The target is a VPS37 C-terminal domain-containing protein; VPS37 proteins belong to ESCRT-I, a complex that sorts membrane cargo. The problem its surface poses is a mixed one: a long, greasy strip between helices, small alanines where space is tight, and charged residues along the edges. A binder has to fill the strip without overfilling it and answer the charges without burying its own.

All structures and outcomes here are computed; none has been measured in an experiment.

Target sequence: MTPRKEKALQALLVSRTRAEAAKVAGIAESTLRSYMQDSEFVDRYKQAFGDIVRDAARQAQQTLSPALSTLREIMEDKGEQAQARITAARSVLEYSLKLCEQTDILEQLRELEKWKMESEER

Starting binder sequence: SPPFEELSASEKVKVARSKIENAIKIIDNEIPIRIIILMIDAGADNEDELLDLPNSHLQDILESVRKL

The binder is a small helical protein. Its helix 1 lies along the target's nonpolar strip, from Leu71 and Ile74 past Ala60 and Ala56 to Leu106 and Leu109, and pairs with the target's Glu94 and Glu113 at the edges. Its helix 2 covers the target's Phe49 and Ile52 and meets Arg16 and Arg18. Each mutant below is built on the working design, the best so far, and replaces it only when predicted to be better.

## Ile37→Thr + Leu51→Arg

Ile37, in binder helix 1, makes only weak contact with the target's Lys46 and Phe49. Leu51, in helix 2, packs against the target's Arg18 and Met36. It is Ile37→Thr + Leu51→Arg whose consequences for binding are modelled here: binding worsens. Thr37 has no steady target contact. Arg51 keeps Met36 and hydrogen-bonds to its backbone, but the neighboring Asp52 loses its salt bridge with the target's Arg18. Placing a positive charge beside Arg18 is a likely cost, though the pair isn't separated.

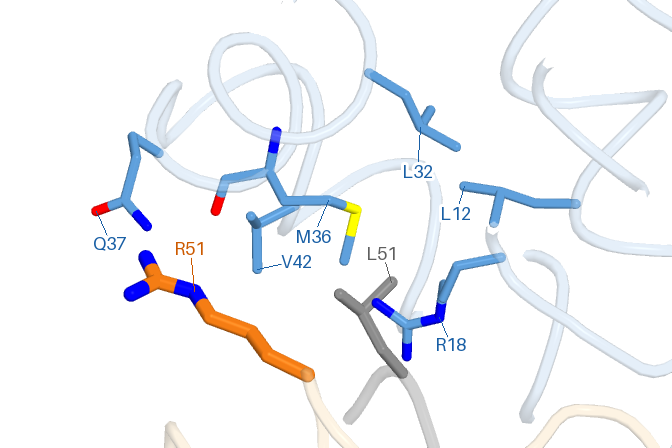
Leu51→Arg in the binder, old side chain gray and new one orange, with target residues Arg18 and Met36 among those in blue. The close-ups each come from a single predicted structure, whose polar contacts are dashed; the discussion ignores those that don't recur across predictions.

## Ala23→Pro + Glu30→Asp

Both residues sit in helix 1. Ala23 packs on the target's Ala60 and Leu64, and Glu30 on Val53 and Leu106. Applied to this binder, Ala23→Pro + Glu30→Asp is predicted to be strongly detrimental to binding the target. The binder shifts in its site: Pro23 keeps only Ala60, Asp30 moves to Phe49, and the binder's Ile33 loses Val53. Proline fits poorly in the middle of a helix, which probably explains much of the damage, but the shorter acid at 30 may contribute.

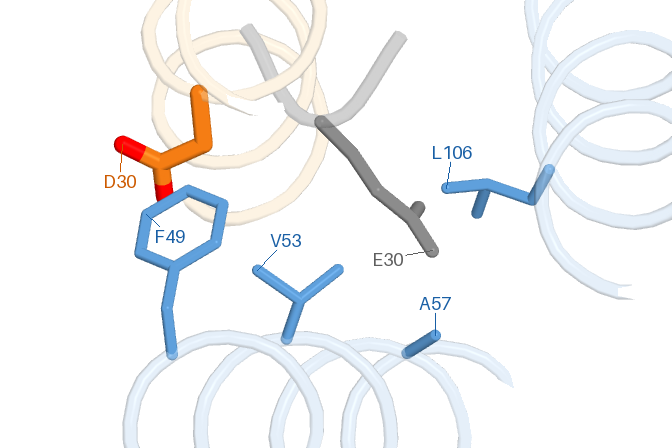
Glu30→Asp in the binder, near target residues Phe49, Val53, Ala57 and Leu106.

## Ile24→Gln + Leu51→Phe

Ile24, in helix 1, packs on the target's Tyr95 and Lys98, while its backbone hydrogen-bonds to Gln102. Leu51 again starts on Arg18 and Met36. The modelling's verdict on Ile24→Gln + Leu51→Phe is that it makes the binder bind the target better, and both mutations enter the working design. The Gln24 side chain hydrogen-bonds to the backbone of Tyr95, and the backbone bond to Gln102 stays. Phe51 packs on Arg18, and the binder's Asp28 gains a salt bridge with Lys98. An aromatic ring can sit well against a positive side chain, so Phe51 may help; how the gain divides between the two is unknown.

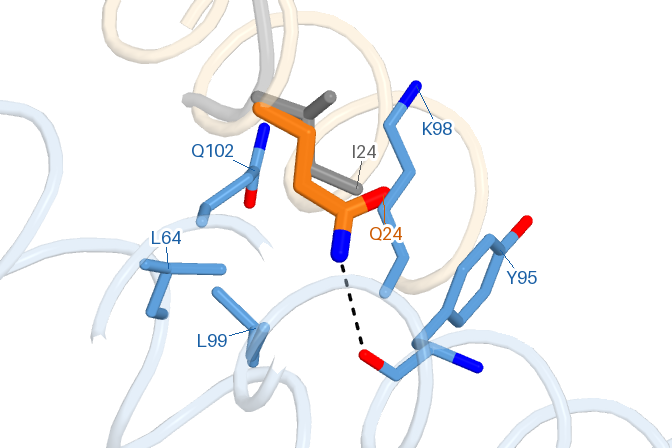
Ile24→Gln in the binder, near target residues Tyr95, Lys98, Leu99 and Gln102.

## Glu30→Met + Glu47→Asp

Glu30 now packs on the target's Val53, and Glu47, in helix 2, has no steady target contact. It is Glu30→Met + Glu47→Asp whose consequences are computed here: binding holds, and the working design stays as it was. Met30 packs on Val53 and adds Ala57, while Asp47 remains without steady contact. Methionine suits nonpolar neighbors, but the small extra contact apparently buys nothing noticeable.

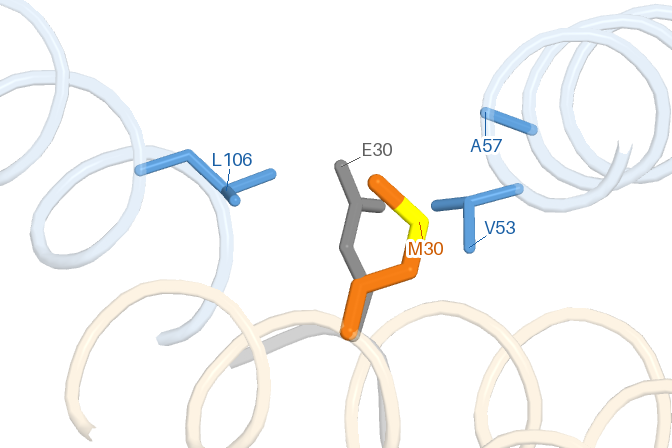
Glu30→Met in the binder, near target residues Val53, Ala57 and Leu106.

## Leu58→Val + Leu62→Phe

These helix 2 residues share a nonpolar patch: Leu58 packs on the target's Phe49 and Ile52, and Leu62 on Ile52. Applied to this binder, Leu58→Val + Leu62→Phe is expected to be detrimental to binding the target. The new side chains keep the same partners, yet the binder's Ser56 loses its hydrogen bonds to Arg16. One side chain shrinks as the other grows, so the patch may no longer fit closely; which change matters more can't be told from this pair.

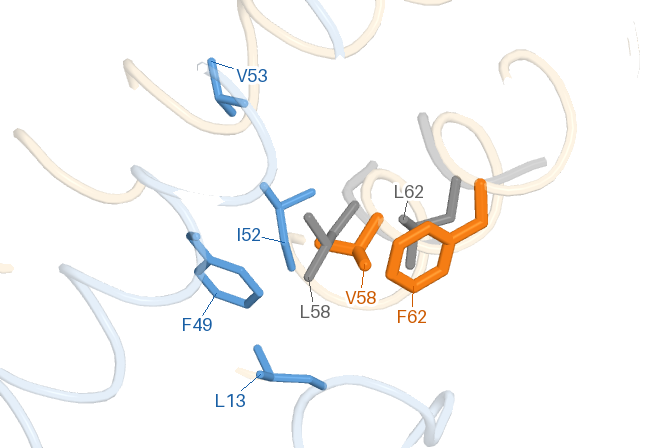
Leu58→Val and Leu62→Phe in the binder, near target residues Leu13, Phe49, Ile52 and Val53.

## Asp28→Ser

Asp28, in helix 1, forms a salt bridge with the target's Lys98 and a hydrogen bond to Gln102. With Asp28→Ser, the binder is predicted to bind the target worse. Ser28 has only a marginal contact with Gln102, and the neighboring Gln24 loses its backbone hydrogen bond to that same residue. The likely reason is simple: serine is shorter and carries no negative charge to offer Lys98.

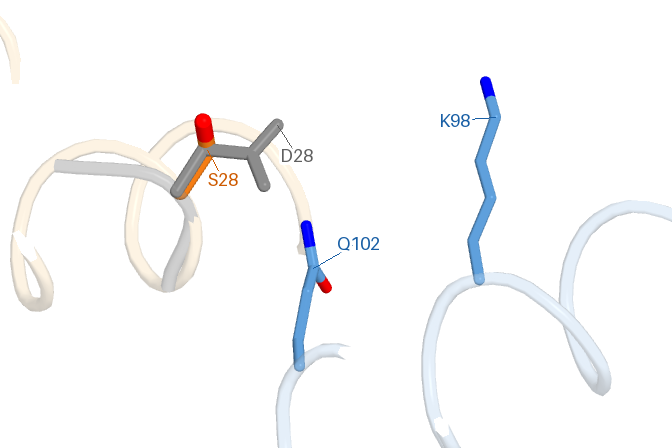
Asp28→Ser in the binder, near target residues Lys98 and Gln102.

## Ala9→Glu + Leu62→Phe

Ala9, near the start of helix 1, packs on the target's Ile74 and Glu80. Leu62 packs on Ile52. It is Ala9→Glu + Leu62→Phe whose consequences for binding are modelled here: binding worsens, and by a large margin. The model can't place this mutant reliably on the target, so its new contacts can't be read. A negative charge facing Glu80 and the nonpolar Ile74 is a plausible problem, but the mutant doesn't isolate it from the change at 62.

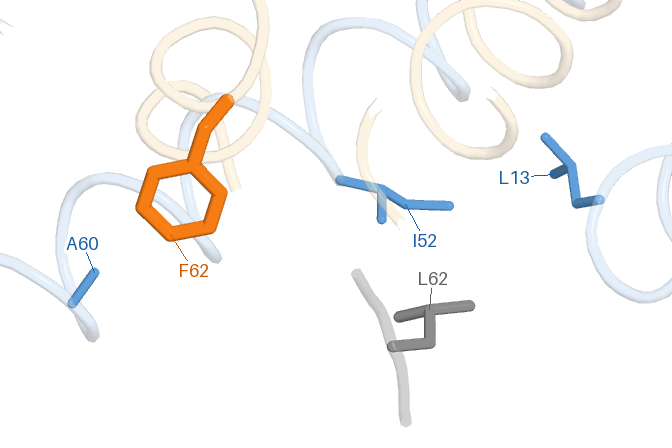
Leu62→Phe, with the mutant laid onto the earlier design's pose, near target residues Leu13, Ile52 and Ala60.

## Ile26→Ala

Ile26, in the middle of helix 1, packs on the target's Ala56 and Ala60. Applied to this binder, Ile26→Ala is predicted to be detrimental to binding the target. Ala26 keeps only a slight contact with Ala60, and the binder's Ile35 loses its packing on Leu109. Alanine is probably too small to fill the space that isoleucine occupies over these small target residues.

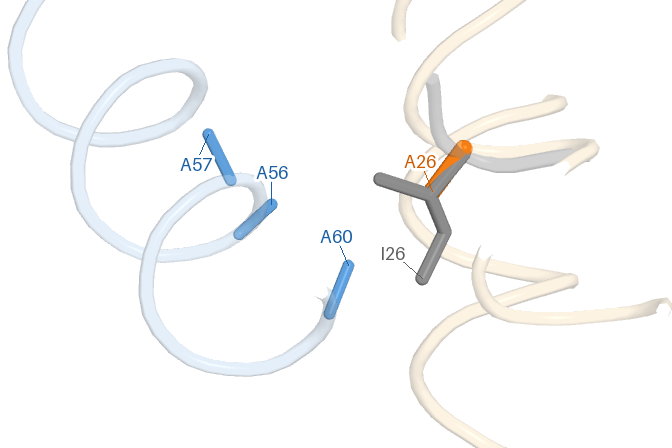
Ile26→Ala in the binder, near target residues Ala56, Ala57 and Ala60.

## Leu62→Phe

Here the change at 62 stands alone, starting from leucine on the target's Ile52. The computed result is that Leu62→Phe makes the binder bind the target worse. Phe62 still packs on Ile52, and the binder's Arg17 even gains a hydrogen bond to Tyr95, while Gln59 loses its packing on Ser15. Those contacts don't fully explain the loss; the larger ring may simply fit less well than leucine.

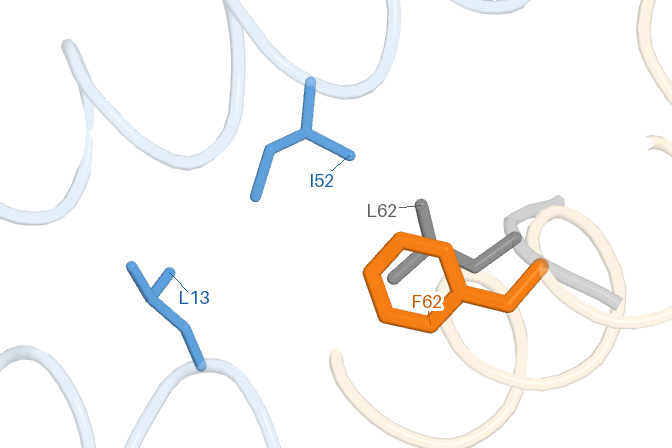
Leu62→Phe alone in the binder, near target residues Leu13 and Ile52.

## Ile26→Trp + Glu63→His

Ile26 packs on the target's Ala56 and Ala60, and Glu63, in helix 2, has a loose contact with Arg16. It is Ile26→Trp + Glu63→His whose consequences are predicted here: binding worsens greatly. Trp26 packs on Val53, Ala56 and Ala57, His63 has no steady contact, and the binder's Ile31, Ile35 and Phe51 lose their packing on Leu106, Leu109 and Arg18. Tryptophan is probably too large here, although the loss of Glu63's negative charge near Arg16 could add to the harm.

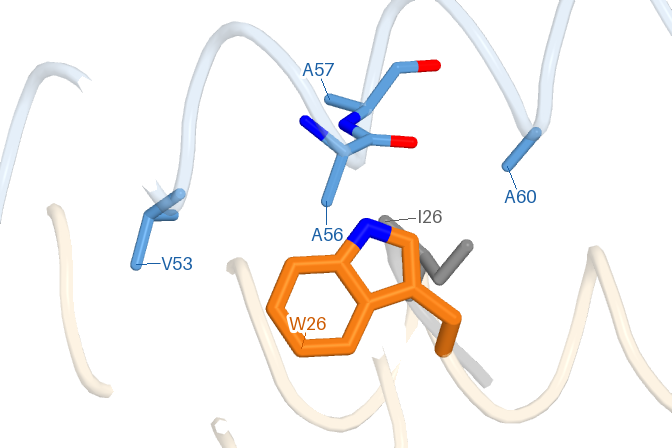
Ile26→Trp in the binder, near target residues Val53, Ala56, Ala57 and Ala60.

## Ile33→Asn

Ile33, in helix 1, packs on the target's Phe49. Applied to this binder, Ile33→Asn is predicted to be severely detrimental to binding the target. The binder shifts: Asn33 hydrogen-bonds to Tyr45 and packs on both Tyr45 and Phe49, while Asp28 trades Lys98 and Gln102 for Arg16. New hydrogen bonds don't rescue it, probably because a polar side chain is a poor substitute for a nonpolar one against Phe49.

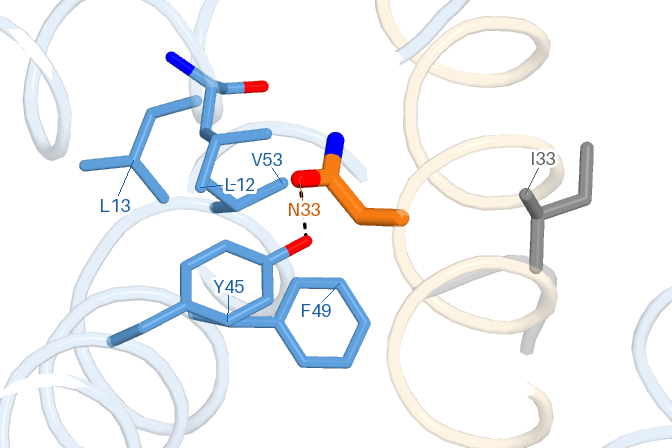
Ile33→Asn, with the old binder laid onto the new pose, near target residues Tyr45, Phe49 and Val53.

## Val13→Ile + Glu30→Gln

Val13, in helix 1, packs on the target's Leu71, Ile74 and Thr87; Glu30 packs on Val53. By prediction, Val13→Ile + Glu30→Gln makes the binder bind the target far worse. Ile13 keeps its partners and adds Ala84 and Ala88, and Gln30 adds Leu106. Elsewhere, Gln24 loses its side-chain hydrogen bond to Tyr95's backbone, and Ser56 its backbone bond to Arg16. The added bulk at 13 may crowd the site, but the contacts don't account for so large a loss, and the two mutations aren't separated.

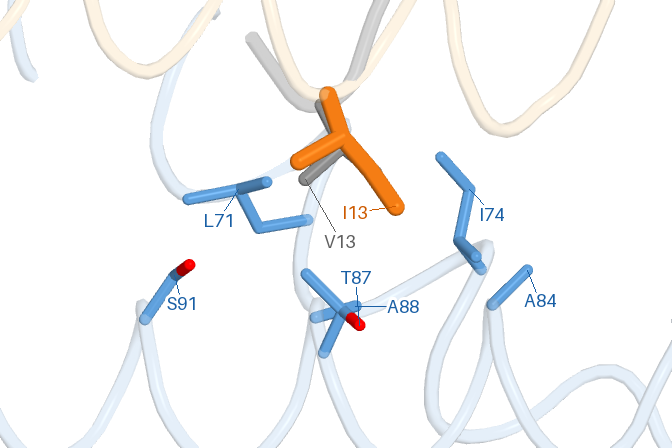
Val13→Ile in the binder, near target residues Leu71, Ile74, Ala84, Thr87 and Ala88.

## Pro54→Lys

Pro54, in helix 2, packs on the target's Phe49. It is Pro54→Lys whose consequences for binding are modelled here: binding improves, and Lys54 joins Gln24 and Phe51 in the working design. Lys54 still packs on Phe49 and now hydrogen-bonds to Tyr45. Nearby, Phe51 gains Leu12 and Ser56 packs on Arg16. Lysine's long chain can cover a nonpolar surface while its charged end reaches a polar partner, which proline can't do.

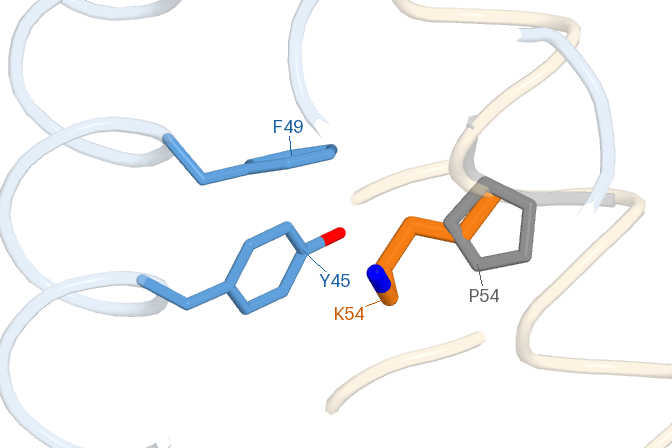
Pro54→Lys in the binder, near target residues Tyr45 and Phe49.

## Ala9→Ile + Lys19→His

Ala9 packs on the target's Ile74 and Glu80, and Lys19, also in helix 1, on Thr63. Applied to this binder, Ala9→Ile + Lys19→His is predicted to be neutral for binding the target, so neither is adopted. Ile9 and His19 keep the partners of the residues they replace. That unchanged set of neighbors fits the result, and a larger nonpolar side chain at 9 seems tolerable.

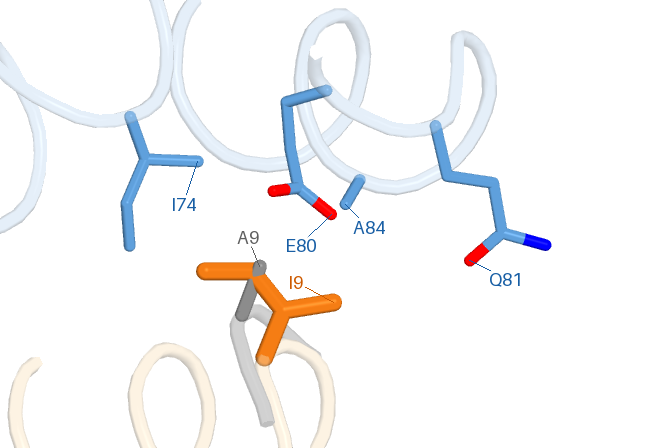
Ala9→Ile in the binder, near target residues Ile74, Glu80, Gln81 and Ala84.

## Asp48→Tyr

Asp48, at the start of helix 2, packs on the target's Arg18 and forms a salt bridge with it. According to the model, Asp48→Tyr makes the binder bind the target no differently, and aspartate stays. Tyr48 packs on Arg18, with a hydrogen bond from its backbone, but the salt bridge is gone, as is the one between the binder's Arg17 and Glu94. Aromatic packing against a positive side chain may make up for the lost charge pair.

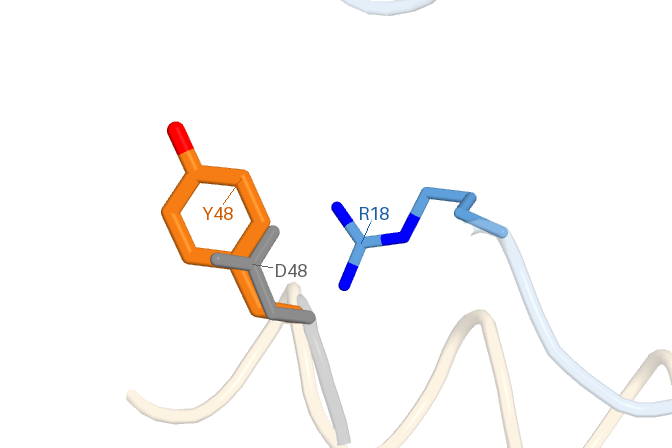
Asp48→Tyr in the binder, near target residue Arg18.

## Gln24→Ile + Arg34→Lys

Gln24 hydrogen-bonds to the backbone of the target's Tyr95 and packs on Lys98 and Gln102. Arg34, farther along helix 1, packs on Leu109 and pairs with Glu113. It is Gln24→Ile + Arg34→Lys whose consequences are computed here: binding holds, and the working design is unchanged. Ile24 packs on Tyr95 and Lys98 and keeps the backbone bond to Gln102. Lys34 packs on Leu106 and Leu109 but loses the salt bridge. Nonpolar packing may offset the lost polar contacts.

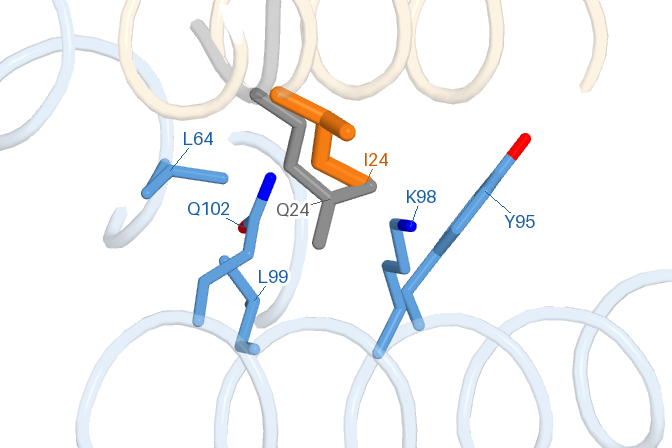
Gln24→Ile in the binder, near target residues Tyr95, Lys98, Leu99 and Gln102.

## Glu30→Leu + Leu38→Ile

Glu30 has only faint contact with the target's Val53, Ala57 and Leu106. Leu38, near the end of helix 1, packs on Leu112, Glu113 and Lys116. Applied to this binder, Glu30→Leu + Leu38→Ile is expected to be neutral for binding the target; neither is kept. Leu30 packs on Leu106, while Ile38 retains only Glu113. Better nonpolar contact at 30 may balance what is lost at 38, though the pair can't show this directly.

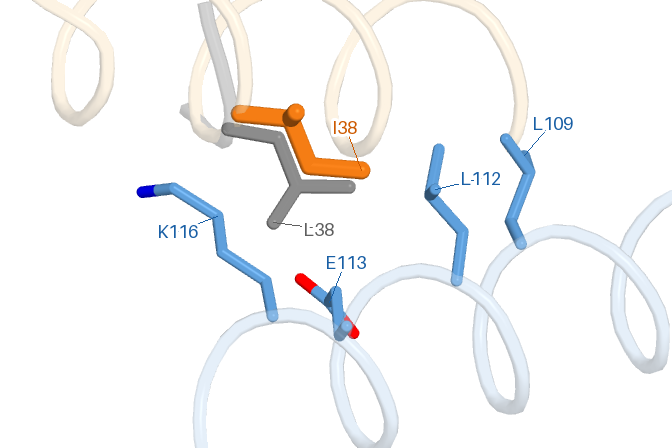
Leu38→Ile in the binder, near target residues Leu109, Leu112, Glu113 and Lys116.

## Gln24→Phe + Glu30→Phe

Gln24 holds the backbone of the target's Tyr95, and Glu30 again has only faint contacts. The prediction for Gln24→Phe + Glu30→Phe is that it makes the binder bind the target no differently. Phe24 packs on Leu64, Tyr95, Lys98, Leu99 and Gln102, and Phe30 on Val53 and Ala57, but both of Gln24's hydrogen bonds go. Wider nonpolar packing may roughly pay for that polar loss.

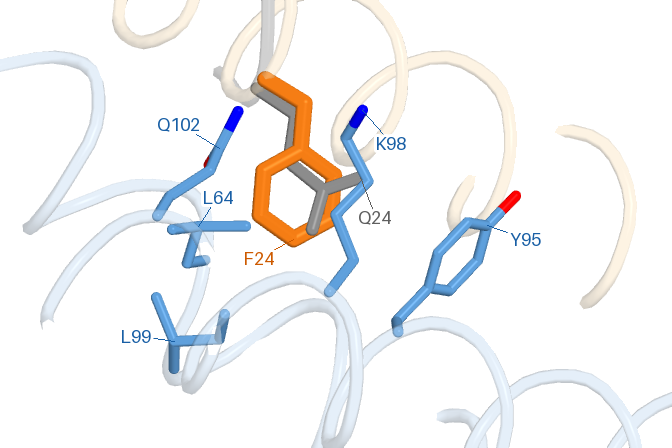
Gln24→Phe in the binder, near target residues Leu64, Tyr95, Lys98, Leu99 and Gln102.

## What this target wants from a binder

The best design overall carries Ile24→Gln, Leu51→Phe and Pro54→Lys, and is predicted to bind far better than the starting one.

Final binder sequence: SPPFEELSASEKVKVARSKIENAQKIIDNEIPIRIIILMIDAGADNEDELFDLKNSHLQDILESVRKL

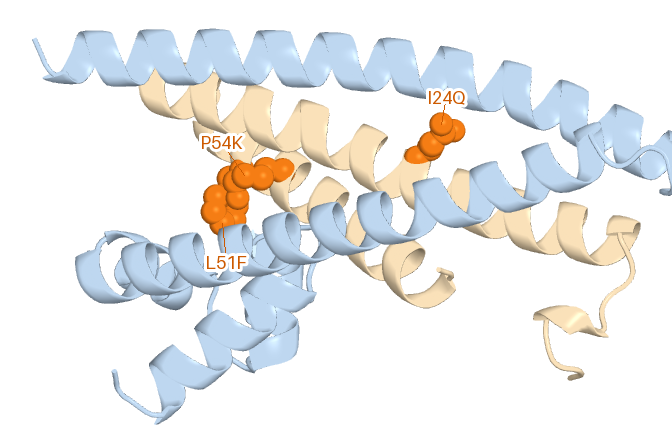
The whole final complex, target pale blue and binder pale orange, with the side chains that differ from the start shown as orange spheres.

The predictions favor a nonpolar core of closely fitted size. At 26, isoleucine beats alanine, and tryptophan fares badly in a pair. At 33, a nonpolar residue is favored against the target's Phe49. At 62, leucine is preferred to phenylalanine. Valine at 13 is the safer choice, though its isoleucine mutant also changed position 30.

Around that core, charge and reach matter. Asp28 is worth keeping opposite Lys98, and Lys54 is favored for covering Phe49 while reaching Tyr45. Near Arg18, the predictions lean toward phenylalanine at 51 and away from arginine, although both came with other changes; at 48, aspartate and tyrosine do equally well.

Some positions are forgiving. Position 24 appears to accept glutamine, isoleucine or phenylalanine, and position 30 methionine, leucine or phenylalanine in place of glutamate, though always in paired mutants. At 9, alanine or isoleucine looks acceptable, while glutamate near Glu80 is a risk. Proline within helix 1 at 23 is also best avoided, with the same caution about pairing. The broader lesson is that added contacts don't guarantee a predicted gain: fit in the core comes first, then polar partners at its edge.